The target is a bacterial transporter, possibly a single domain of it.

Target sequence: MIVQQNNPLHGIKLEQILIQLEAKIGWQEMAIRIPINCFKSDPSVKSSLKFLRRTPWARAKVEALYLEVIL

Starting antibody Fv, numbered sequentially along each chain: VH: QVQLVQSGAEVKKPGASVKVSCKASGYTFTDYHMHWVRQAPGQGLEWMGYIYPENGETKYAQNFQDRVTMTRDTSISTAYMELSRLRSDDTAVYYCARGGDTEDSLDFMAYWGQGTTVTVSS VL: DIVMSQSPSSLSASVGDRVTITCKSSQSLYLLFEEKNALAWYQQKPGKSPKLLIYWASSRASGVPDRFSGSGSGTDFTLTISSLQPEDFATYYCQQGYDGYTFGQGTKLEIK

The predicted pose of the binder on its target:
């Protein structure tokens, strides 16, 4: 049984995902789609990276949003 | 050294509330999630939720959403878990826990408090 | 919620035995960014706090002896203890970190 095809996020860094999402839909829309405080209150790539790197469920939602909006 | 020291044992009546504290030392309190996990006598571990002390964001397990409140006081590096409308099946040991030191281990509970026994009886 | 099922519920073994405990999740725990599975294993002895053994399915936590190993991916995971020591008789829990932090129901490992 073949387990999975190539990972579409392979080689794409979380920082770049955040930069591209913010450029495409902005922090406000990101917060509507994924209602976490780092997207709502004083958002930045730096603070969002810090939270997301320690929060697997939130990273999984960011992955899904990137696939939907950018790829 | 990372230490998580919890408040002492509590005995409560049904319908009351309990607030357990977890005082952290040996690290920057605001940089790490503080998880709460309970264990009823003879039973398994049950995740209740976490707080991220830097901004106060919480995520609660669905079973506890309407009864649990997690807070913190960053000036004394202390996290709190309050459980309201207590029932006898809330009798358990309540633990606080923190992720590991490295970026790889941050997501999993490497440091645990000593546990706080809460007994709910009429 | 993601359901975590451990097997067996309990087992008896002797010092020196190799044991295997399995954990099955109701959905895949694979995280695309990490290219890893959000699965951990904990050990707990009576009256003590849990101890992290394995994270990301196969990484040993600091200070954990190399007789403990984790394997598996997707929905099926295994904790192996290659040669049991007297101090290894305990209850073992798997835990997912994909969505929330659900624990399995536990596996009690007893001396035979």
């Amino acid at each position: 049984m073949i387990v999975q095809q190539n990972n579409p996020l392979h080689g794409i860094k979380l920082e770049q995902i955040l930069i591209q999402l913010e450029a495409k839909i902005g922090w406000q829309e990101m917060a509507i789609r994924i209602p976490i405080n780092c997207f709502k209150s004083d958002p930045s790539v730096k603070s969002s990276l810090k939270f997301l790197r320690r929060t697997p469920w939130a990273r999984a939602k960011v992955e899904a949003l990137y696939l939907e909006v950018i790829l | 050294q990372v230490q998580l020291v919890q408040s002492g044992a509590e005995v409560k009546k049904p319908g009351a509330s309990v607030k357990v504290s977890c005082k952290a030392s040996g690290y920057t309190f605001t940089d790490y999630h503080m998880h709460w996990v309970r264990q009823a006598p003879g039973q398994g571990l049950e995740w209740m939720g976490y707080i991220y002390p830097e901004n106060g964001e919480t995520k609660y397990a669905q079973n506890f959403q309407d009864r649990v409140t997690m807070t913190r006081d960053t000036s004394i590096s202390t996290a709190y878990m309050e459980l309201s409308r207590l029932r006898s099946d809330d009798t358990a040991v309540y633990y606080c826990a923190r992720g590991g030191d490295t970026e790889d281990s941050l997501d999993f509970m490497a440091y645990w408090g000593q546990g706080t026994t809460v007994t709910v009886s009429s | 919620d993601i359901v975590m099922s451990q097997s067996p519920s309990s087992l008896s073994a002797s010092v020196g035995d190799r044991v295997t405990i399995t954990c099955k999740s109701s959905q895949s725990l694979y995280l695309l960014f990490e290219e890893k599975n959000a699965l951990a294993w904990y050990q707990q002895k009576p009256g003590k706090s849990p101890k992290l053994l394995i994270y990301w399915a196969s990484s040993r936590a600091s200070g954990v002896p190399d007789r403990f190993s984790g394997s598996g991916s997707g929905t099926d995971f295994t904790l192996t203890i290659s040669s049991l020591q007297p101090e290894d008789f305990a209850t073992y829990y798997c835990q997912q970190g994909y969505d929330g932090y659900t624990f399995g129901q536990g596996t009690k490992l007893e001396i035979k």

Both the structures and the shifts in binding described here are computed predictions, with nothing measured.

## Design 1: VH 52

Changing Y to R at VH position 52 leaves the design about level in silico with its parent, the starting Fv. The tyrosine lies against target F51 and R54, while the arginine keeps only F51. Nearby, the salt bridge to target K50 passes from VH D31 to VH E54, and VH H33 loses its hydrogen bond to the target R54 backbone, but VL Y101 gains contact with target W57. Gains and losses seem to cancel, and the parent stays.

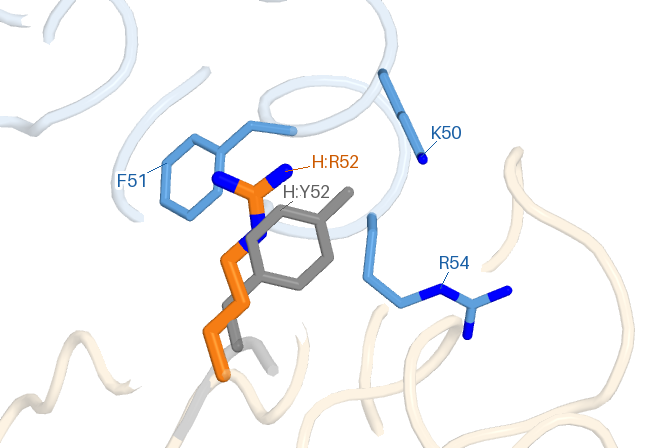
VH Y to R at position 52, with the old side chain in gray, the new one in orange, and target K50, F51 and R54 in blue. Dashes in these pictures mark polar contacts in a single prediction; the text follows the consensus of the predictions, so the two can differ.

## Design 2: VH 59

With K to E at VH position 59, the Fv is expected to be a far weaker binder. The lysine rests against target W57, and glutamate, shorter and negative, is probably a poor partner for that electron-rich ring. The new complex cannot be placed reliably, so this is an inference.

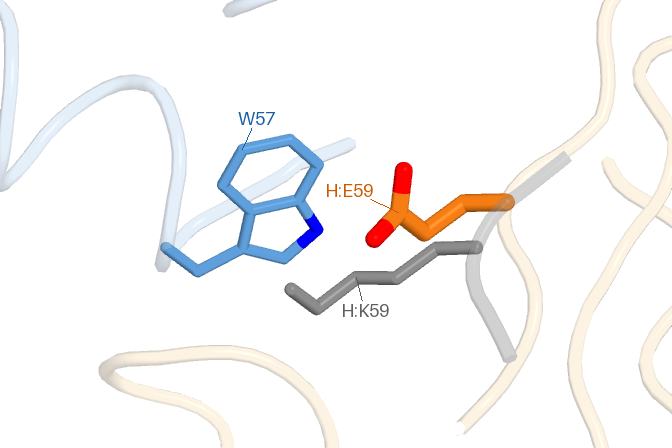
VH K to E at position 59, beside target W57.

## Design 3: VL 101

Y to R at VL position 101 underperforms badly in silico. The tyrosine only grazes target R54, T55, P56 and W57, which hardly explains so large a drop, and the variant has no dependable structure. Added positive charge near target R54 may be unwelcome.

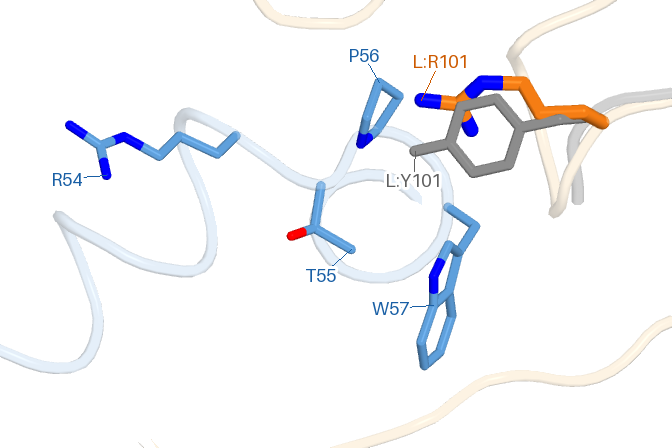
VL Y to R at position 101, with target R54, T55, P56 and W57.

## Design 4: VH 33

H to W at VH position 33 gives a weaker predicted binder. The histidine sits against target F51 and R54 and hydrogen-bonds to T55 and the R54 backbone. The larger ring may not fit there, though its placement is too uncertain to tell.

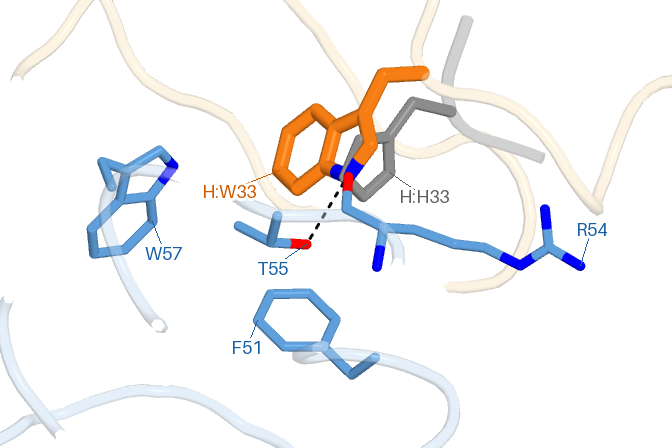
VH H to W at position 33, among target F51, R54, T55 and W57.

## Design 5: VH 33

The design with H to D at VH position 33 underperforms the parent in silico. An acid might seem suited to target R54, but aspartate offers little surface to replace the histidine's packing. Without a trustworthy pose, that reading remains tentative.

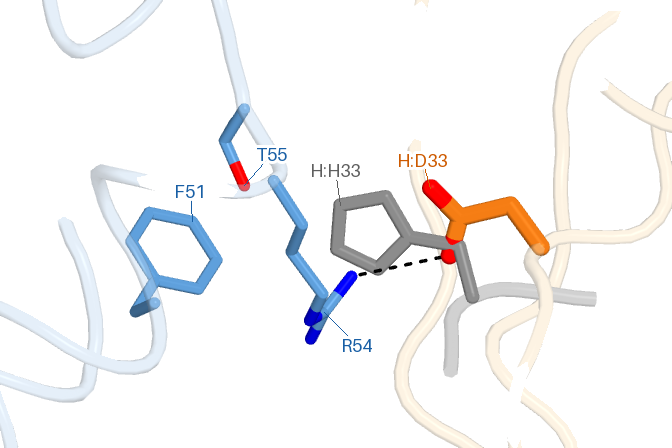
VH H to D at position 33, with target F51, R54 and T55.

## Design 6: VH 33 and VH 57

Combining H to L at VH position 33 with E to Q at VH position 57 is expected to weaken binding. Leucine cannot make the histidine's side-chain hydrogen bonds. VH E57, here stripped of its charge, ordinarily lies against target I36, N37 and F51 and hydrogen-bonds to the N37 backbone. The new arrangement is uncertain, and neither change can be blamed alone.

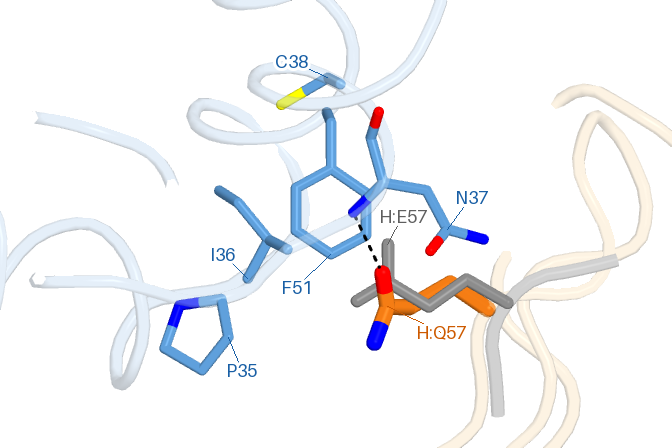
VH E to Q at position 57, with target I36, N37 and F51.

## Design 7: VH 107 and VL 32

D to F at VH position 107, together with L to A at VL position 32, performs much like the parent in silico. Phenylalanine gives up the salt bridge to target R59 and a hydrogen bond to the T55 backbone, but adds packing against R53 and R54. Alanine keeps only a backbone hydrogen bond to target N7, dropping the leucine's contacts with L9 and E63. One change may offset the other, and neither is kept.

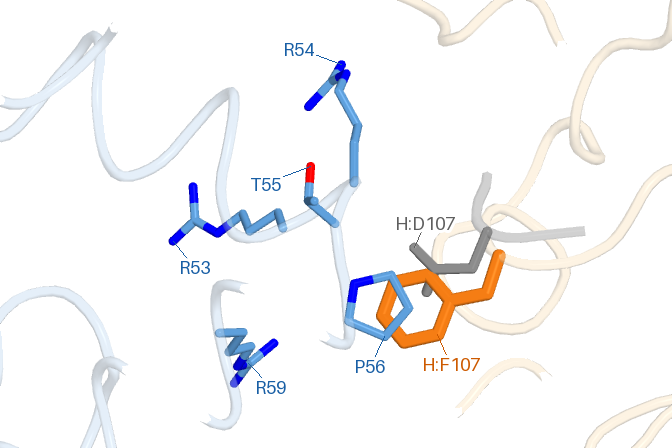
VH D to F at position 107, with target R53, R54, P56 and R59.

## Design 8: VH 50

Predicted binding hardly moves with Y to M at VH position 50. Methionine replaces a hydrogen bond to target W57 with packing against it, apparently a fair exchange. Elsewhere, VH D31 loses target K50 while the first VL loop gains hydrophobic contacts. The starting Fv remains the parent.

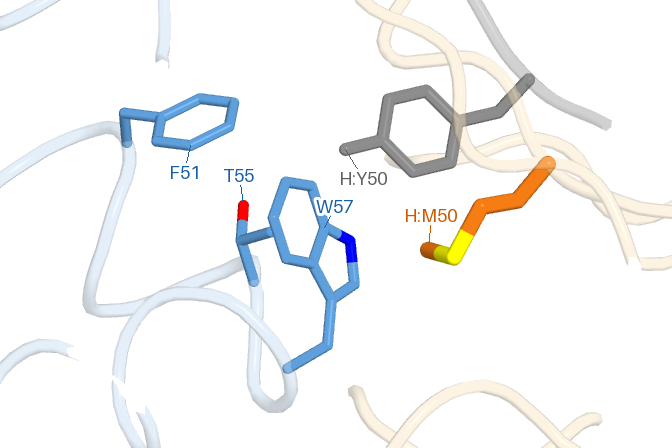
VH Y to M at position 50, near target F51, T55 and W57.

## Design 9: VL 33

F to L at VL position 33 outperforms the parent in silico. Leucine preserves the contacts with target L14, I17 and E63, including the backbone hydrogen bond to E63, and also reaches L9. A branched side chain probably fits this largely aliphatic patch better than a flat ring. This design becomes the parent.

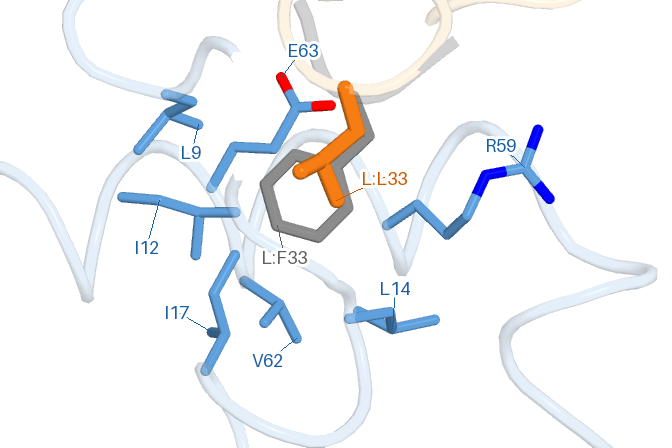
VL F to L at position 33, among target L9, L14, I17 and E63.

## Design 10: VH 55 and VL 32

Pairing N to E at VH position 55 with L to I at VL position 32 yields a weaker expected binder. Either VH residue merely brushes target N37. Isoleucine retains the backbone hydrogen bonds and the contact with target L9, but no longer packs against N7. That loss or the added charge could be responsible.

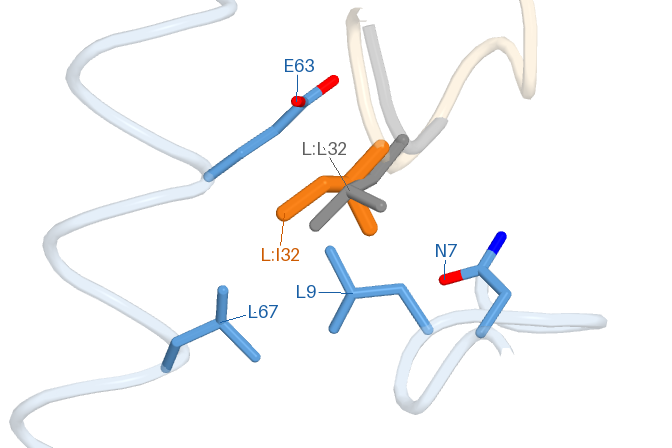
VL L to I at position 32, with target N7, L9, E63 and L67.

## Design 11: VH 107

With D to A at VH position 107, the design is expected to be a stronger binder. Alanine still touches target P56 but forfeits the salt bridge to R59. Meanwhile VL W56 settles against both those residues, and VL L31 reaches target E63. Since VL E34 already pairs with target R59, the aspartate may have cost more to bury than it returned. The change is carried forward.

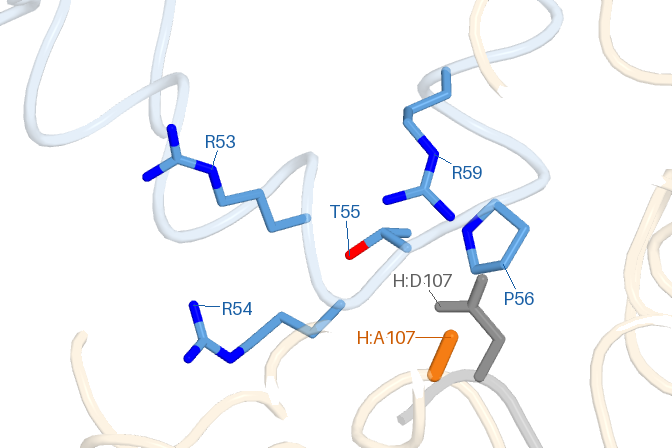
VH D to A at position 107, with target R54, T55, P56 and R59.

## Design 12: VH 31 and VH 57

D to E at VH position 31 plus E to V at VH position 57 underperforms by a wide margin in silico. VH E31 keeps its backbone hydrogen bond to target R54 but loses the packing and salt bridge with K50. Valine touches only target N37, without the hydrogen bond. VH H33 and Y52 also come away from target F51, suggesting that the pair loosens this whole patch.

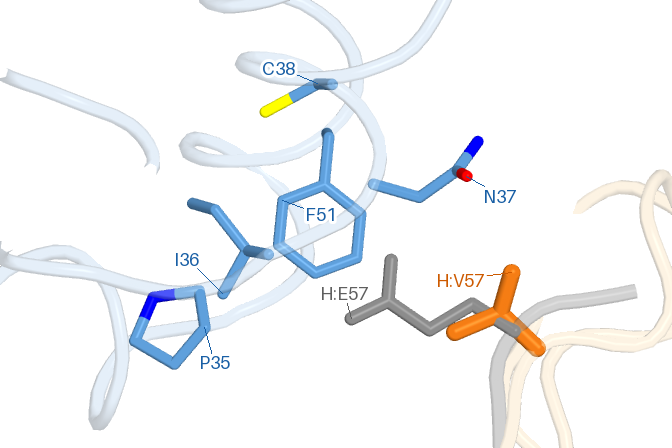
VH E to V at position 57, with target I36, N37 and F51.

## Design 13: VH 50

A much weaker binder is expected from Y to R at VH position 50. The hydrogen bond to target W57 disappears, and arginine only skims F51 and W57. Methionine is tolerated without that bond, so the likelier problem is an unpaired charge that packs poorly.

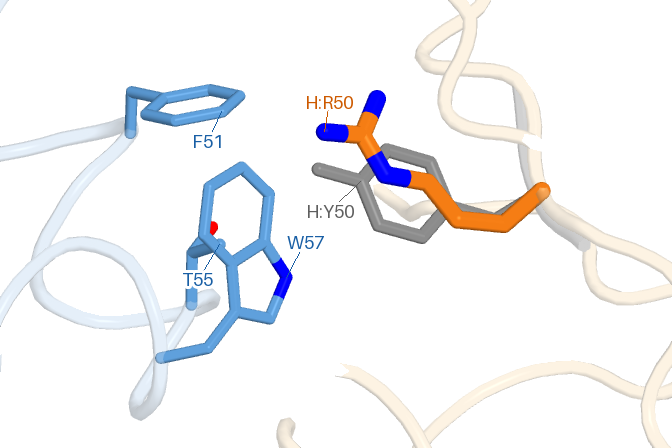
VH Y to R at position 50, near target F51, T55 and W57.

## Design 14: VH 33 and VL 97

Together, H to L at VH position 33 and G to L at VL position 97 outperform the parent in silico. VH L33 stays against target R54 but loses F51 and the hydrogen bond to T55, which VH Y50 now packs against. VL L97 keeps the main-chain hydrogen bond with target W57 and adds contact with P56. The new packing may outweigh the losses, but neither change is isolated, and VH L33 also appears in the underperforming design 6. Both changes pass into the parent.

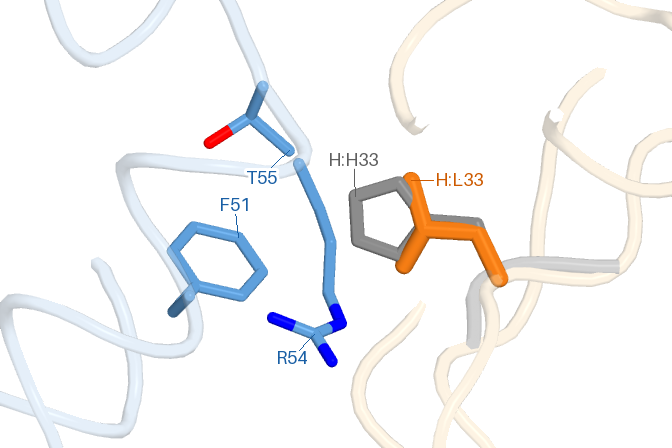
VH H to L at position 33, with target F51, R54 and T55.

## Design 15: VL 35

E to G at VL position 35 roughly matches the parent in silico. The hydrogen bonds to target N7 and H10 vanish, and glycine makes no lasting contact. Those bonds may be worth little in competition with water. The parent keeps its glutamate.

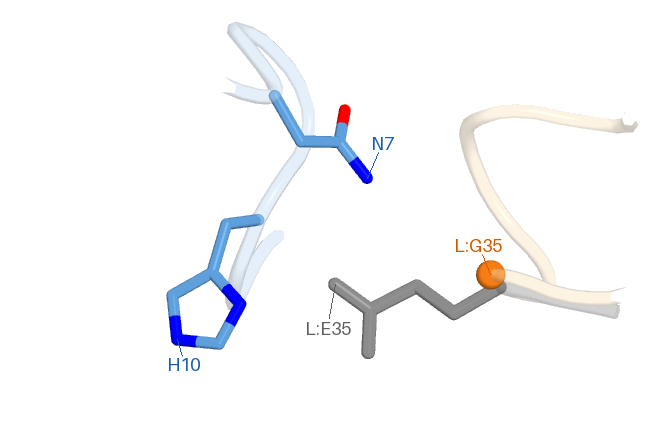
VL E to G at position 35, beside target N7 and H10.

## What the target wants

The best overall is design 14, expected to be a far stronger binder than the start. It carries VH L33, VH A107, VL L33 and VL L97.

Final sequence: VH: QVQLVQSGAEVKKPGASVKVSCKASGYTFTDYLMHWVRQAPGQGLEWMGYIYPENGETKYAQNFQDRVTMTRDTSISTAYMELSRLRSDDTAVYYCARGGDTEDSLAFMAYWGQGTTVTVSS VL: DIVMSQSPSSLSASVGDRVTITCKSSQSLYLLLEEKNALAWYQQKPGKSPKLLIYWASSRASGVPDRFSGSGSGTDFTLTISSLQPEDFATYYCQQLYDGYTFGQGTKLEIK

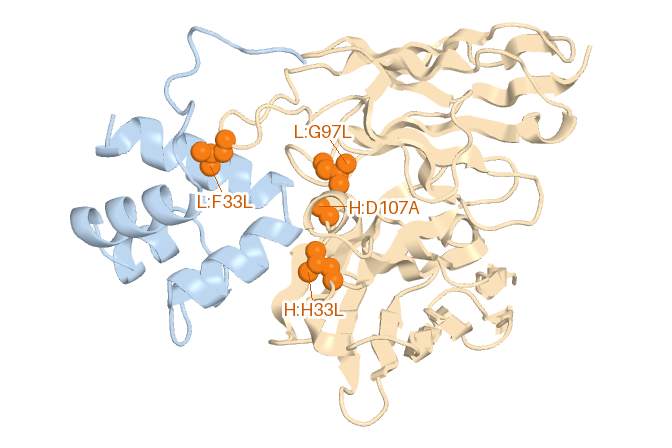
The final complex, with the target in pale blue, the binder in pale orange, and side chains that differ from the start as orange spheres.

The predictions favor nonpolar packing in two places. The patch of target L9, L14 and I17 prefers leucine to phenylalanine at VL 33. The stretch from target R54 to W57 prefers alanine to aspartate at VH 107, and favors leucines at VH 33 and VL 97, judged as a pair. Target W57 is well served by lysine at VH 59 and tyrosine or methionine at VH 50.

Around this core, the best model pairs acids with basic target residues: VH D31 and E54 with K50, VH E103 with R53, and VL E34 with R59. Glutamate at VH 57 appears worth keeping, although it is only ever changed alongside another residue, whereas the VL E35 side chain looks dispensable. The predictions disfavor arginine at VH 50 or VL 101, glutamate at VH 59, and tryptophan or aspartate at VH 33.